# Designing a minibinder for a Eubacteriales N-acetyltransferase domain-containing protein

Target sequence: MECIIEKNPSEYTINQIVSIAHDYTKDYFTTNVPEDTRIDLMFQRTIYLKKQEEIISFINFTCMDGTLQIMLMATKRTYGNRGYGKKLMLNFFEHIRQLGFSQVEVYTVPPKSKPIYKATLDFYKYMGFEIIKEYTELWESGAIQLRANI

Starting binder: KSEEIKEAKLRYLVRQVRYTLVRRGHLGLSAEDEEEIKEKYYDKIGDGEKEVSGIVKEAAEEVLKSGSSSSSISSDDYR

Predicted starting complex, target first:
Amino acid sequence: MECIIEKNPSEYTINQIVSIAHDYTKDYFTTNVPEDTRIDLMFQRTIYLKKQEEIISFINFTCMDGTLQIMLMATKRTYGNRGYGKKLMLNFFEHIRQLGFSQVEVYTVPPKSKPIYKATLDFYKYMGFEIIKEYTELWESGAIQLRANI
Amino acid sequence: KSEEIKEAKLRYLVRQVRYTLVRRGHLGLSAEDEEEIKEKYYDKIGDGEKEVSGIVKEAAEEVLKSGSSSSSISSDDYR
């Protein structure tokens, strides 16, 4: 199992990440997310866990206006609930700490709007993220701004 | 396909401007400001993370100076 960080990932890598995102449009993501992910990877960095040629879990992230933000994170559904999300997040924290960041943010859907996101919110809290602010206007679903000190 | 790529880059710019405005304490981006940003930057977005970051900052500051601030709802959900 390798942890890989890339700035300009190959088409092969991008296609696997987009495929994972596409699978989540069944229940979590809106239908635009796979194409937006492809666009994001034109500009953003990605860190992922890979077993041989298979991408297991990924975080796409960027620094914008001084803030490091996770834009999208997902673990391949067949590898869910096996600690890969935690493993990836810990590697991510070490990487961005080495880059000199002391904080990272992520936005997620409020469970009040979409109950399946309770698990996502619980995961981020488990990893040390705290709720900073909730918005009713940023996304149609609303959004929760989360931050972790690293 | 060139026009599709440019439109995709403009959507990315608008998304990043929204996040920037939110972090600076604003509620969002009006449809009018969104269209003005798209028109202004139509041919100006390169491929580099640093170039886009500069454009996002400039666009966000322009919105803040004009005092335009009404929410624009995005359907995007991220995890």

All structures and binding effects here are computed estimates that await experimental testing.

## 1. Is K57->R tolerated without loss of affinity?

Yes, and predicted affinity even improves. The binder's K57, in helix 3, has no lasting contact with the target, whereas arginine lies against the target's loop residue D65 and forms a salt bridge. Its longer reach and broad charged tip probably explain the gain. This mutant becomes the baseline.

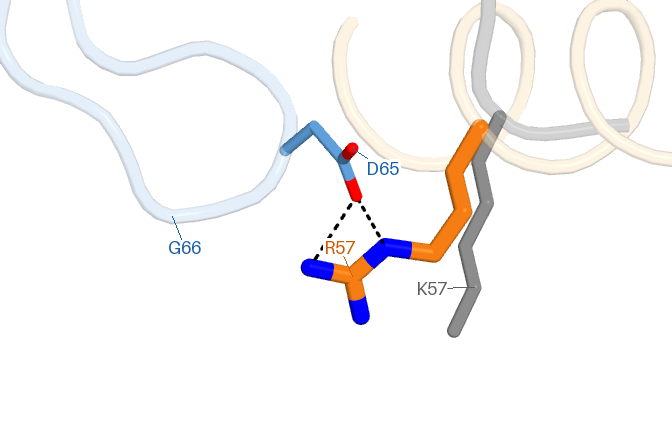
K57->R near target D65 and G66, with the old side chain gray, the new one orange and target residues blue. The close-ups each come from a single predicted structure, whose polar contacts are dashed; a bond that most other predictions lack is treated as absent in the text.

## 2. Would Y12->F + Y78->T outcompete the baseline?

No, it is predicted to lose. In binder helix 1, phenylalanine keeps most of Y12's contacts but loses target I39 and, lacking a hydroxyl, the hydrogen bond to target Q44. In the binder's tail, Y78 rests on target W139, which the smaller threonine only grazes. Either replacement could be responsible.

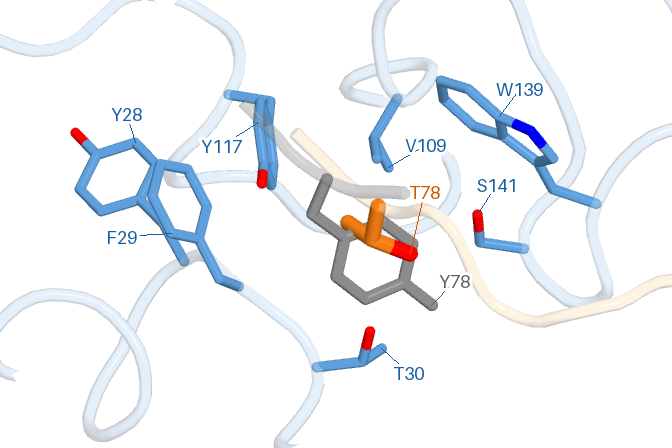
Y78->T among target residues including F29, V109 and W139.

## 3. Does S53->Q make the association less stable?

No, predicted stability is about the same. Serine in binder helix 3 hardly reaches the target, while glutamine hydrogen-bonds to target T62 and the backbone of C63. Other contacts shift, with binder Q16 leaving target M64, so gains and losses may cancel. The baseline keeps serine.

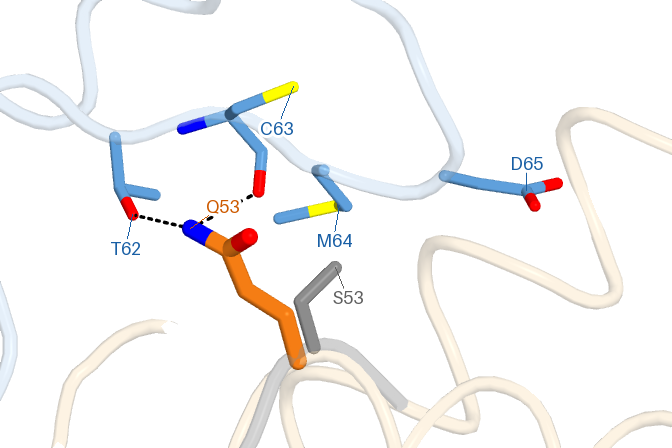
S53->Q beside target T62, C63, M64 and D65.

## 4. Can the binder take Y12->S and keep its affinity?

No, predicted affinity falls sharply. The binder's Y12 spreads across target I39, D40, F43, Q44 and M64. Serine hydrogen-bonds to D40 and still touches F43, but gives up the rest. This lone replacement suggests that a small polar group cannot stand in for the ring's broad coverage.

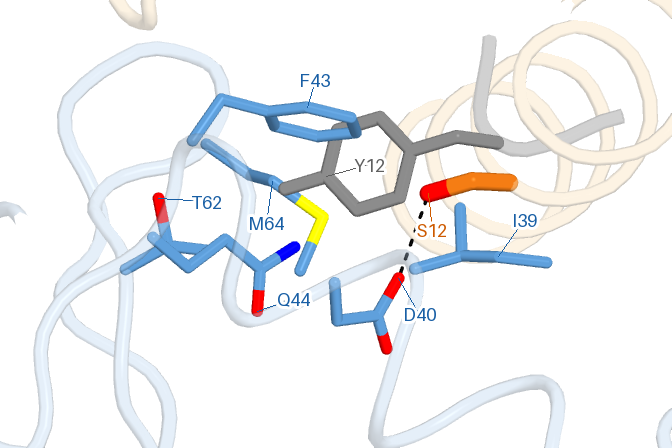
Y12->S facing target I39, D40, F43, Q44 and M64.

## 5. Would K9->S + R79->W beat the baseline to the target?

No, the prediction puts it behind. In binder helix 1, K9 leans on target F43, which serine scarcely reaches. At the binder's C-terminus, tryptophan keeps arginine's contact with target F29, adds M73, A74 and Y117, and hydrogen-bonds to T120. Reduced coverage of F43 or the lost positive charges may outweigh these additions, but the pair leaves the cause open.

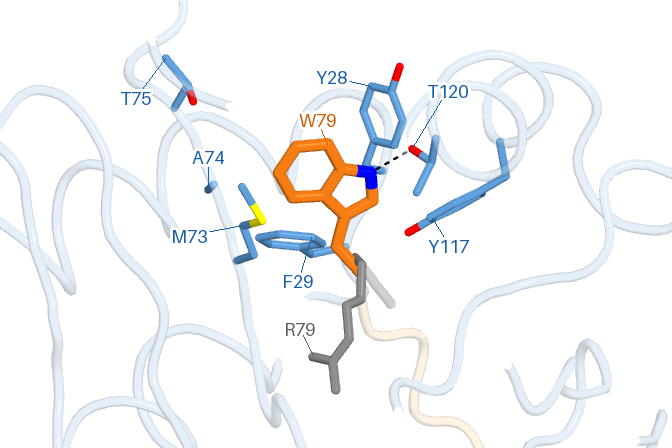
R79->W among target F29, M73, A74, Y117 and T120.

## 6. Does K9->L + T20->I destabilize the complex?

Yes, the modelled association becomes less stable. Leucine meets target F43 just as lysine does. Further along binder helix 1, isoleucine keeps T20's contact with target D65 and adds M64. Placing a wholly nonpolar group beside that aspartate may be costly, and binder E49 also loses its bonds to target R45 and T62. Neither replacement can be singled out.

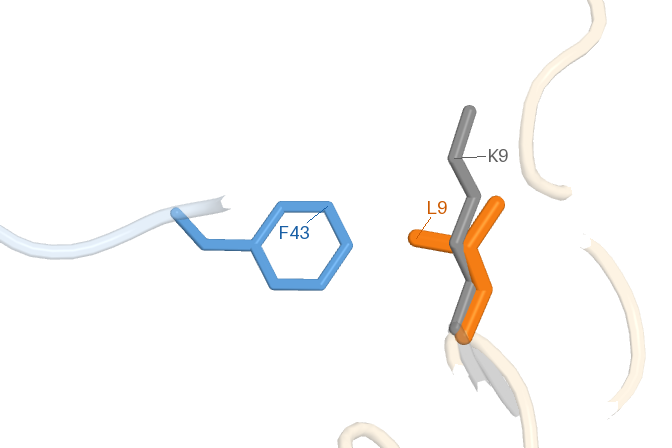
K9->L next to target F43.

## 7. Is Y12->K + Y19->N tolerated?

No, predicted binding is far poorer, and the binder has no reliable placement on the target. The baseline uses both helix 1 tyrosines: Y12 around target F43, and Y19 against target Q69, M71, Y107 and L138. Removing both rings plausibly strips away too much contact surface, though the new side chains' contacts cannot be interpreted.

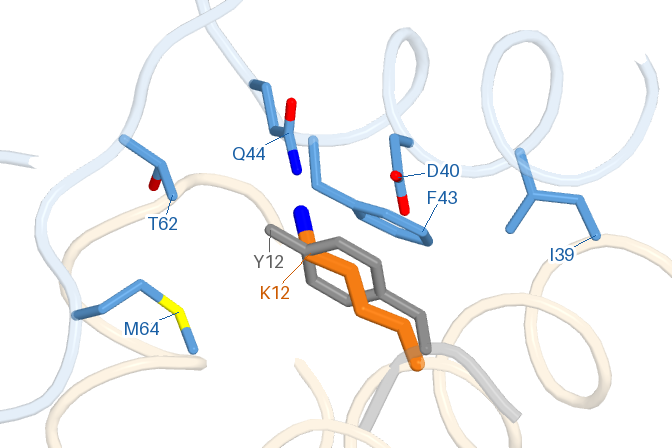
Y12->K with target I39, D40, F43, Q44 and M64.

## 8. Would Y12->I + Y78->R win against the baseline?

No, it is expected to lose by a wide margin. Isoleucine touches target I39 and F43 but misses D40, Q44 and M64. Arginine in the tail gives up target W139 and finds no stable partner. The result fits a need for an aromatic ring at binder position 12, although the tail replacement may share the blame.

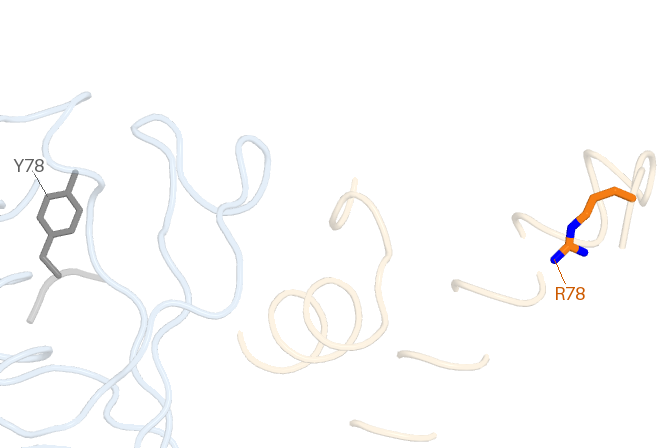
Y78->R, with the old binder laid onto the new pose and no target residue close enough to draw.

## 9. Does R11->I + D76->F weaken the association?

Yes, it is computed to be less stable. In binder helix 1, R11 trades a salt bridge with target E35 for isoleucine's nonpolar contact with target I39. In the tail, phenylalanine settles against target W139, which D76 only brushes. The added hydrophobic contact may not repay the lost charge pairing, though the replacements' effects are not separated.

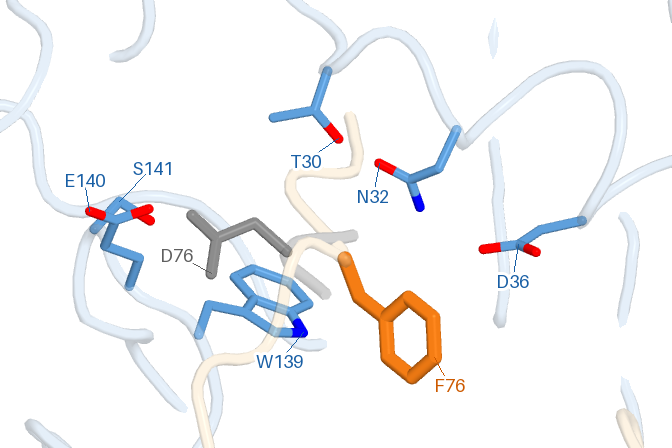
D76->F near target T30, N32 and W139.

## 10. Does affinity survive R23->V?

No, some predicted affinity is lost. From binder helix 1, R23 lies along target T67 and hydrogen-bonds to Q69 and the backbone of M64. Valine contacts target Y107 instead. Short and nonpolar, it cannot supply those bonds, which probably accounts for the decline.

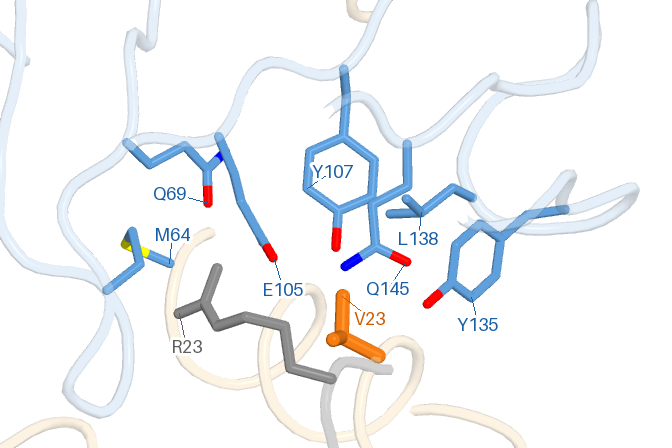
R23->V among target M64, Q69, E105 and Y107.

## 11. Would K1->Y + K9->M outcompete the baseline?

Yes, it is predicted to. The binder's N-terminal K1 has no regular partner, but tyrosine reaches target M42. Methionine at binder position 9 keeps target F43 and adds M42, which neither serine nor leucine engages firmly. Fuller coverage of this hydrophobic patch is a plausible reason, with the credit undivided. The gain comes even though binder E49 loses its bonds to target R45 and T62. Both replacements join the baseline.

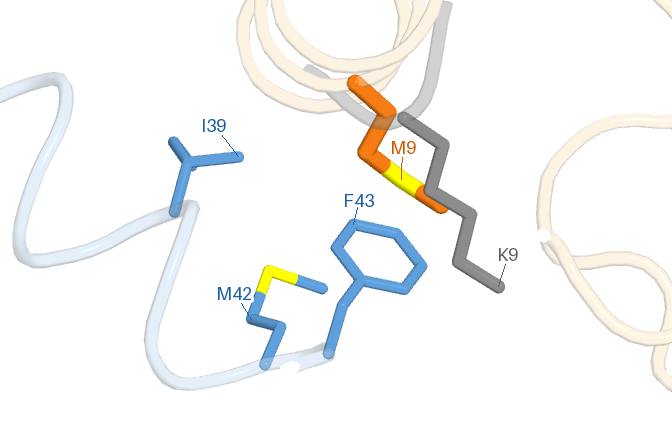
K9->M beside target I39, M42 and F43.

## 12. Does V22->T + V56->Y make the complex less stable?

Yes, predicted stability drops steeply. Threonine in binder helix 1 keeps valine's contact with target Y135. Tyrosine in helix 3 keeps target M64 and adds a hydrogen bond to the backbone of D65. However, binder M9 loses target M42, and binder Y12 loses target Q44 and M64. The bulky new ring may displace these neighbors, or threonine may be too polar for its site.

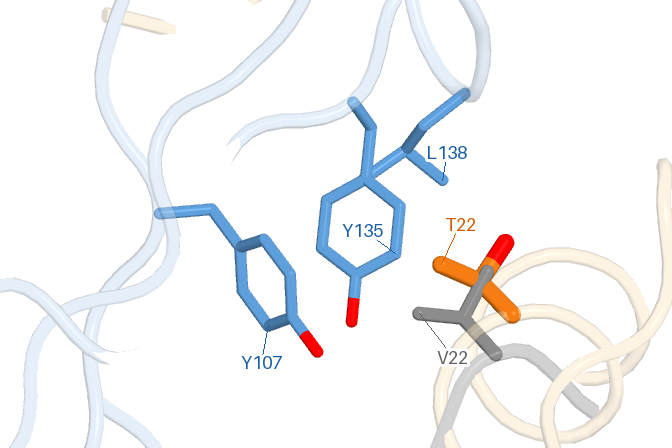
V22->T near target Y107, Y135 and L138.

## 13. Is A8->G + Y78->P accepted without loss of affinity?

Yes, predicted affinity actually rises. Glycine in binder helix 1 nearly abandons alanine's contact with target I39, while binder I5 and D47 gain contact with target M42. In the tail, proline keeps target W139 and adds T30 and V109. Its compact, rigid ring may fit there better than tyrosine, threonine or arginine, but glycine could also contribute. Both replacements are carried forward.

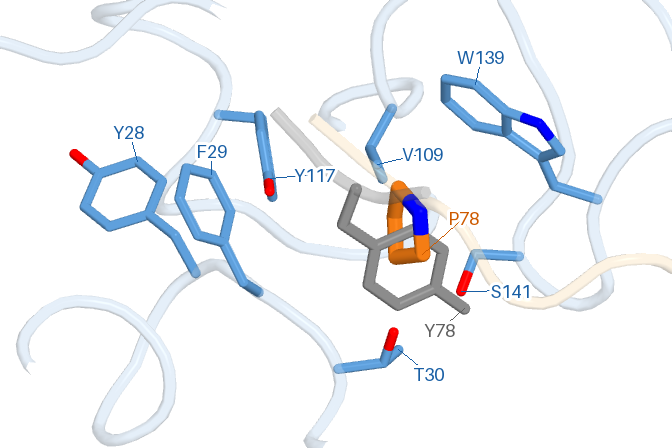
Y78->P among target residues including T30, V109 and W139.

## 14. Would Y19->I displace the baseline from the target?

Probably not, as the two are predicted to be evenly matched. Isoleucine retains target Y107 but loses Q69, M71, L138 and tyrosine's hydrogen bond to W139. The contacts do not explain why this costs so little. Tyrosine stays in the baseline, though its ring appears dispensable.

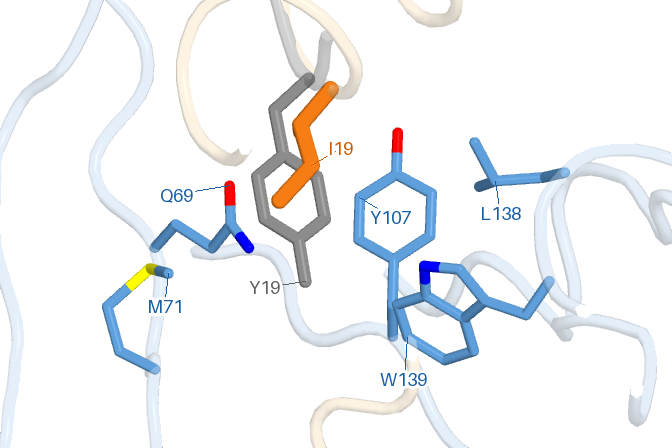
Y19->I facing target Q69, M71, Y107, L138 and W139.

## 15. Does R11->K + L27->F loosen the association?

No, computed stability is roughly unchanged. In this baseline, binder R11 forms a salt bridge with target D36, and lysine preserves it, suggesting that either positive side chain can serve. Phenylalanine reaches target E137 from a binder loop where L27 has no consistent contact. With no net gain, neither replacement is kept.

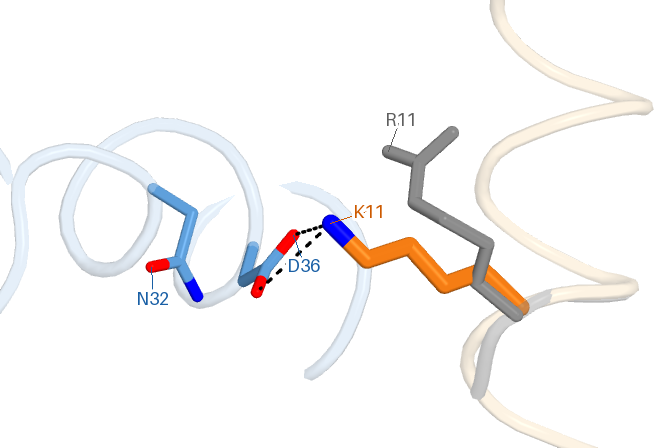
R11->K near target N32 and D36.

## 16. Is R24->Q + S75->H tolerated?

No, predicted affinity declines. Neutral glutamine in binder helix 1 loses R24's salt bridge with target D65, and the neighboring binder residues T20 and R23 lose contacts too. In the tail, histidine only skims target E140, as serine does. The missing salt bridge is the likelier cause, though it is not tested alone, and the baseline stands.

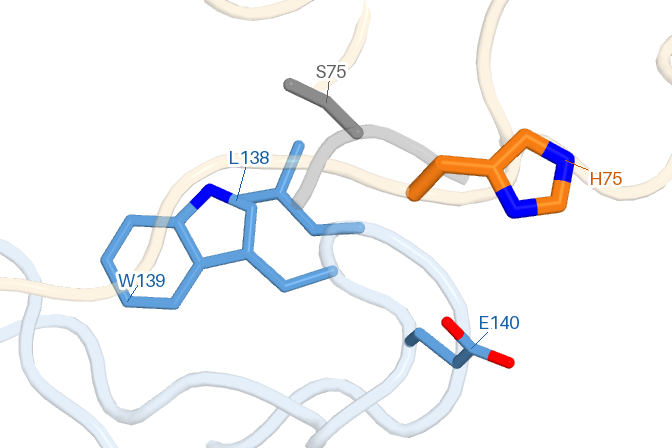
S75->H near target L138, W139 and E140.

## What this target wants from a binder

The best design is mutant 13, which carries K1->Y + A8->G + K9->M + K57->R + Y78->P and is predicted to bind far better than the start, with a confidently modelled interface.

Final sequence: YSEEIKEGMLRYLVRQVRYTLVRRGHLGLSAEDEEEIKEKYYDKIGDGEKEVSGIVREAAEEVLKSGSSSSSISSDDPR

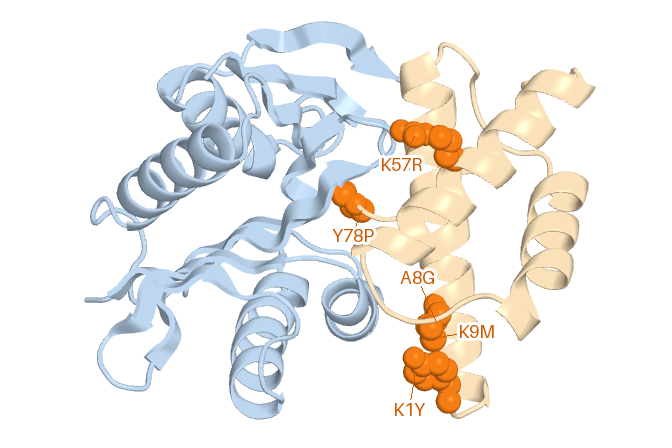
The final complex, with the target pale blue, the binder pale orange and side chains that differ from the start as orange spheres.

The predictions favor hydrophobic coverage of the target's I39, M42 and F43, supplied by binder Y1, I5, M9 and V52. Beside them, binder position 12 does best as tyrosine, with a broad ring and a hydrogen bond to target Q44. Every mutant that replaces it falls behind, and those without an aromatic ring fall furthest.

They also favor positive side chains facing the target's aspartates: binder R24 and R57 at D65, R15 at D40, and arginine or lysine at position 11 for D36. Binder position 23 appears to need a long hydrogen-bond donor for target Q69 and the M64 backbone. In the tail, compact P78 suits the surface formed by target T30, V109 and W139, while binder positions 19 and 53 allow some freedom.

The predictions argue against shrinking binder Y12 or R23 and, less certainly, against removing salt bridges or combining a polar residue at binder position 22 with a bulky one at 56. Extra contacts alone are a poor guide, since several mutants gain them at the replaced position and are still predicted to bind less well.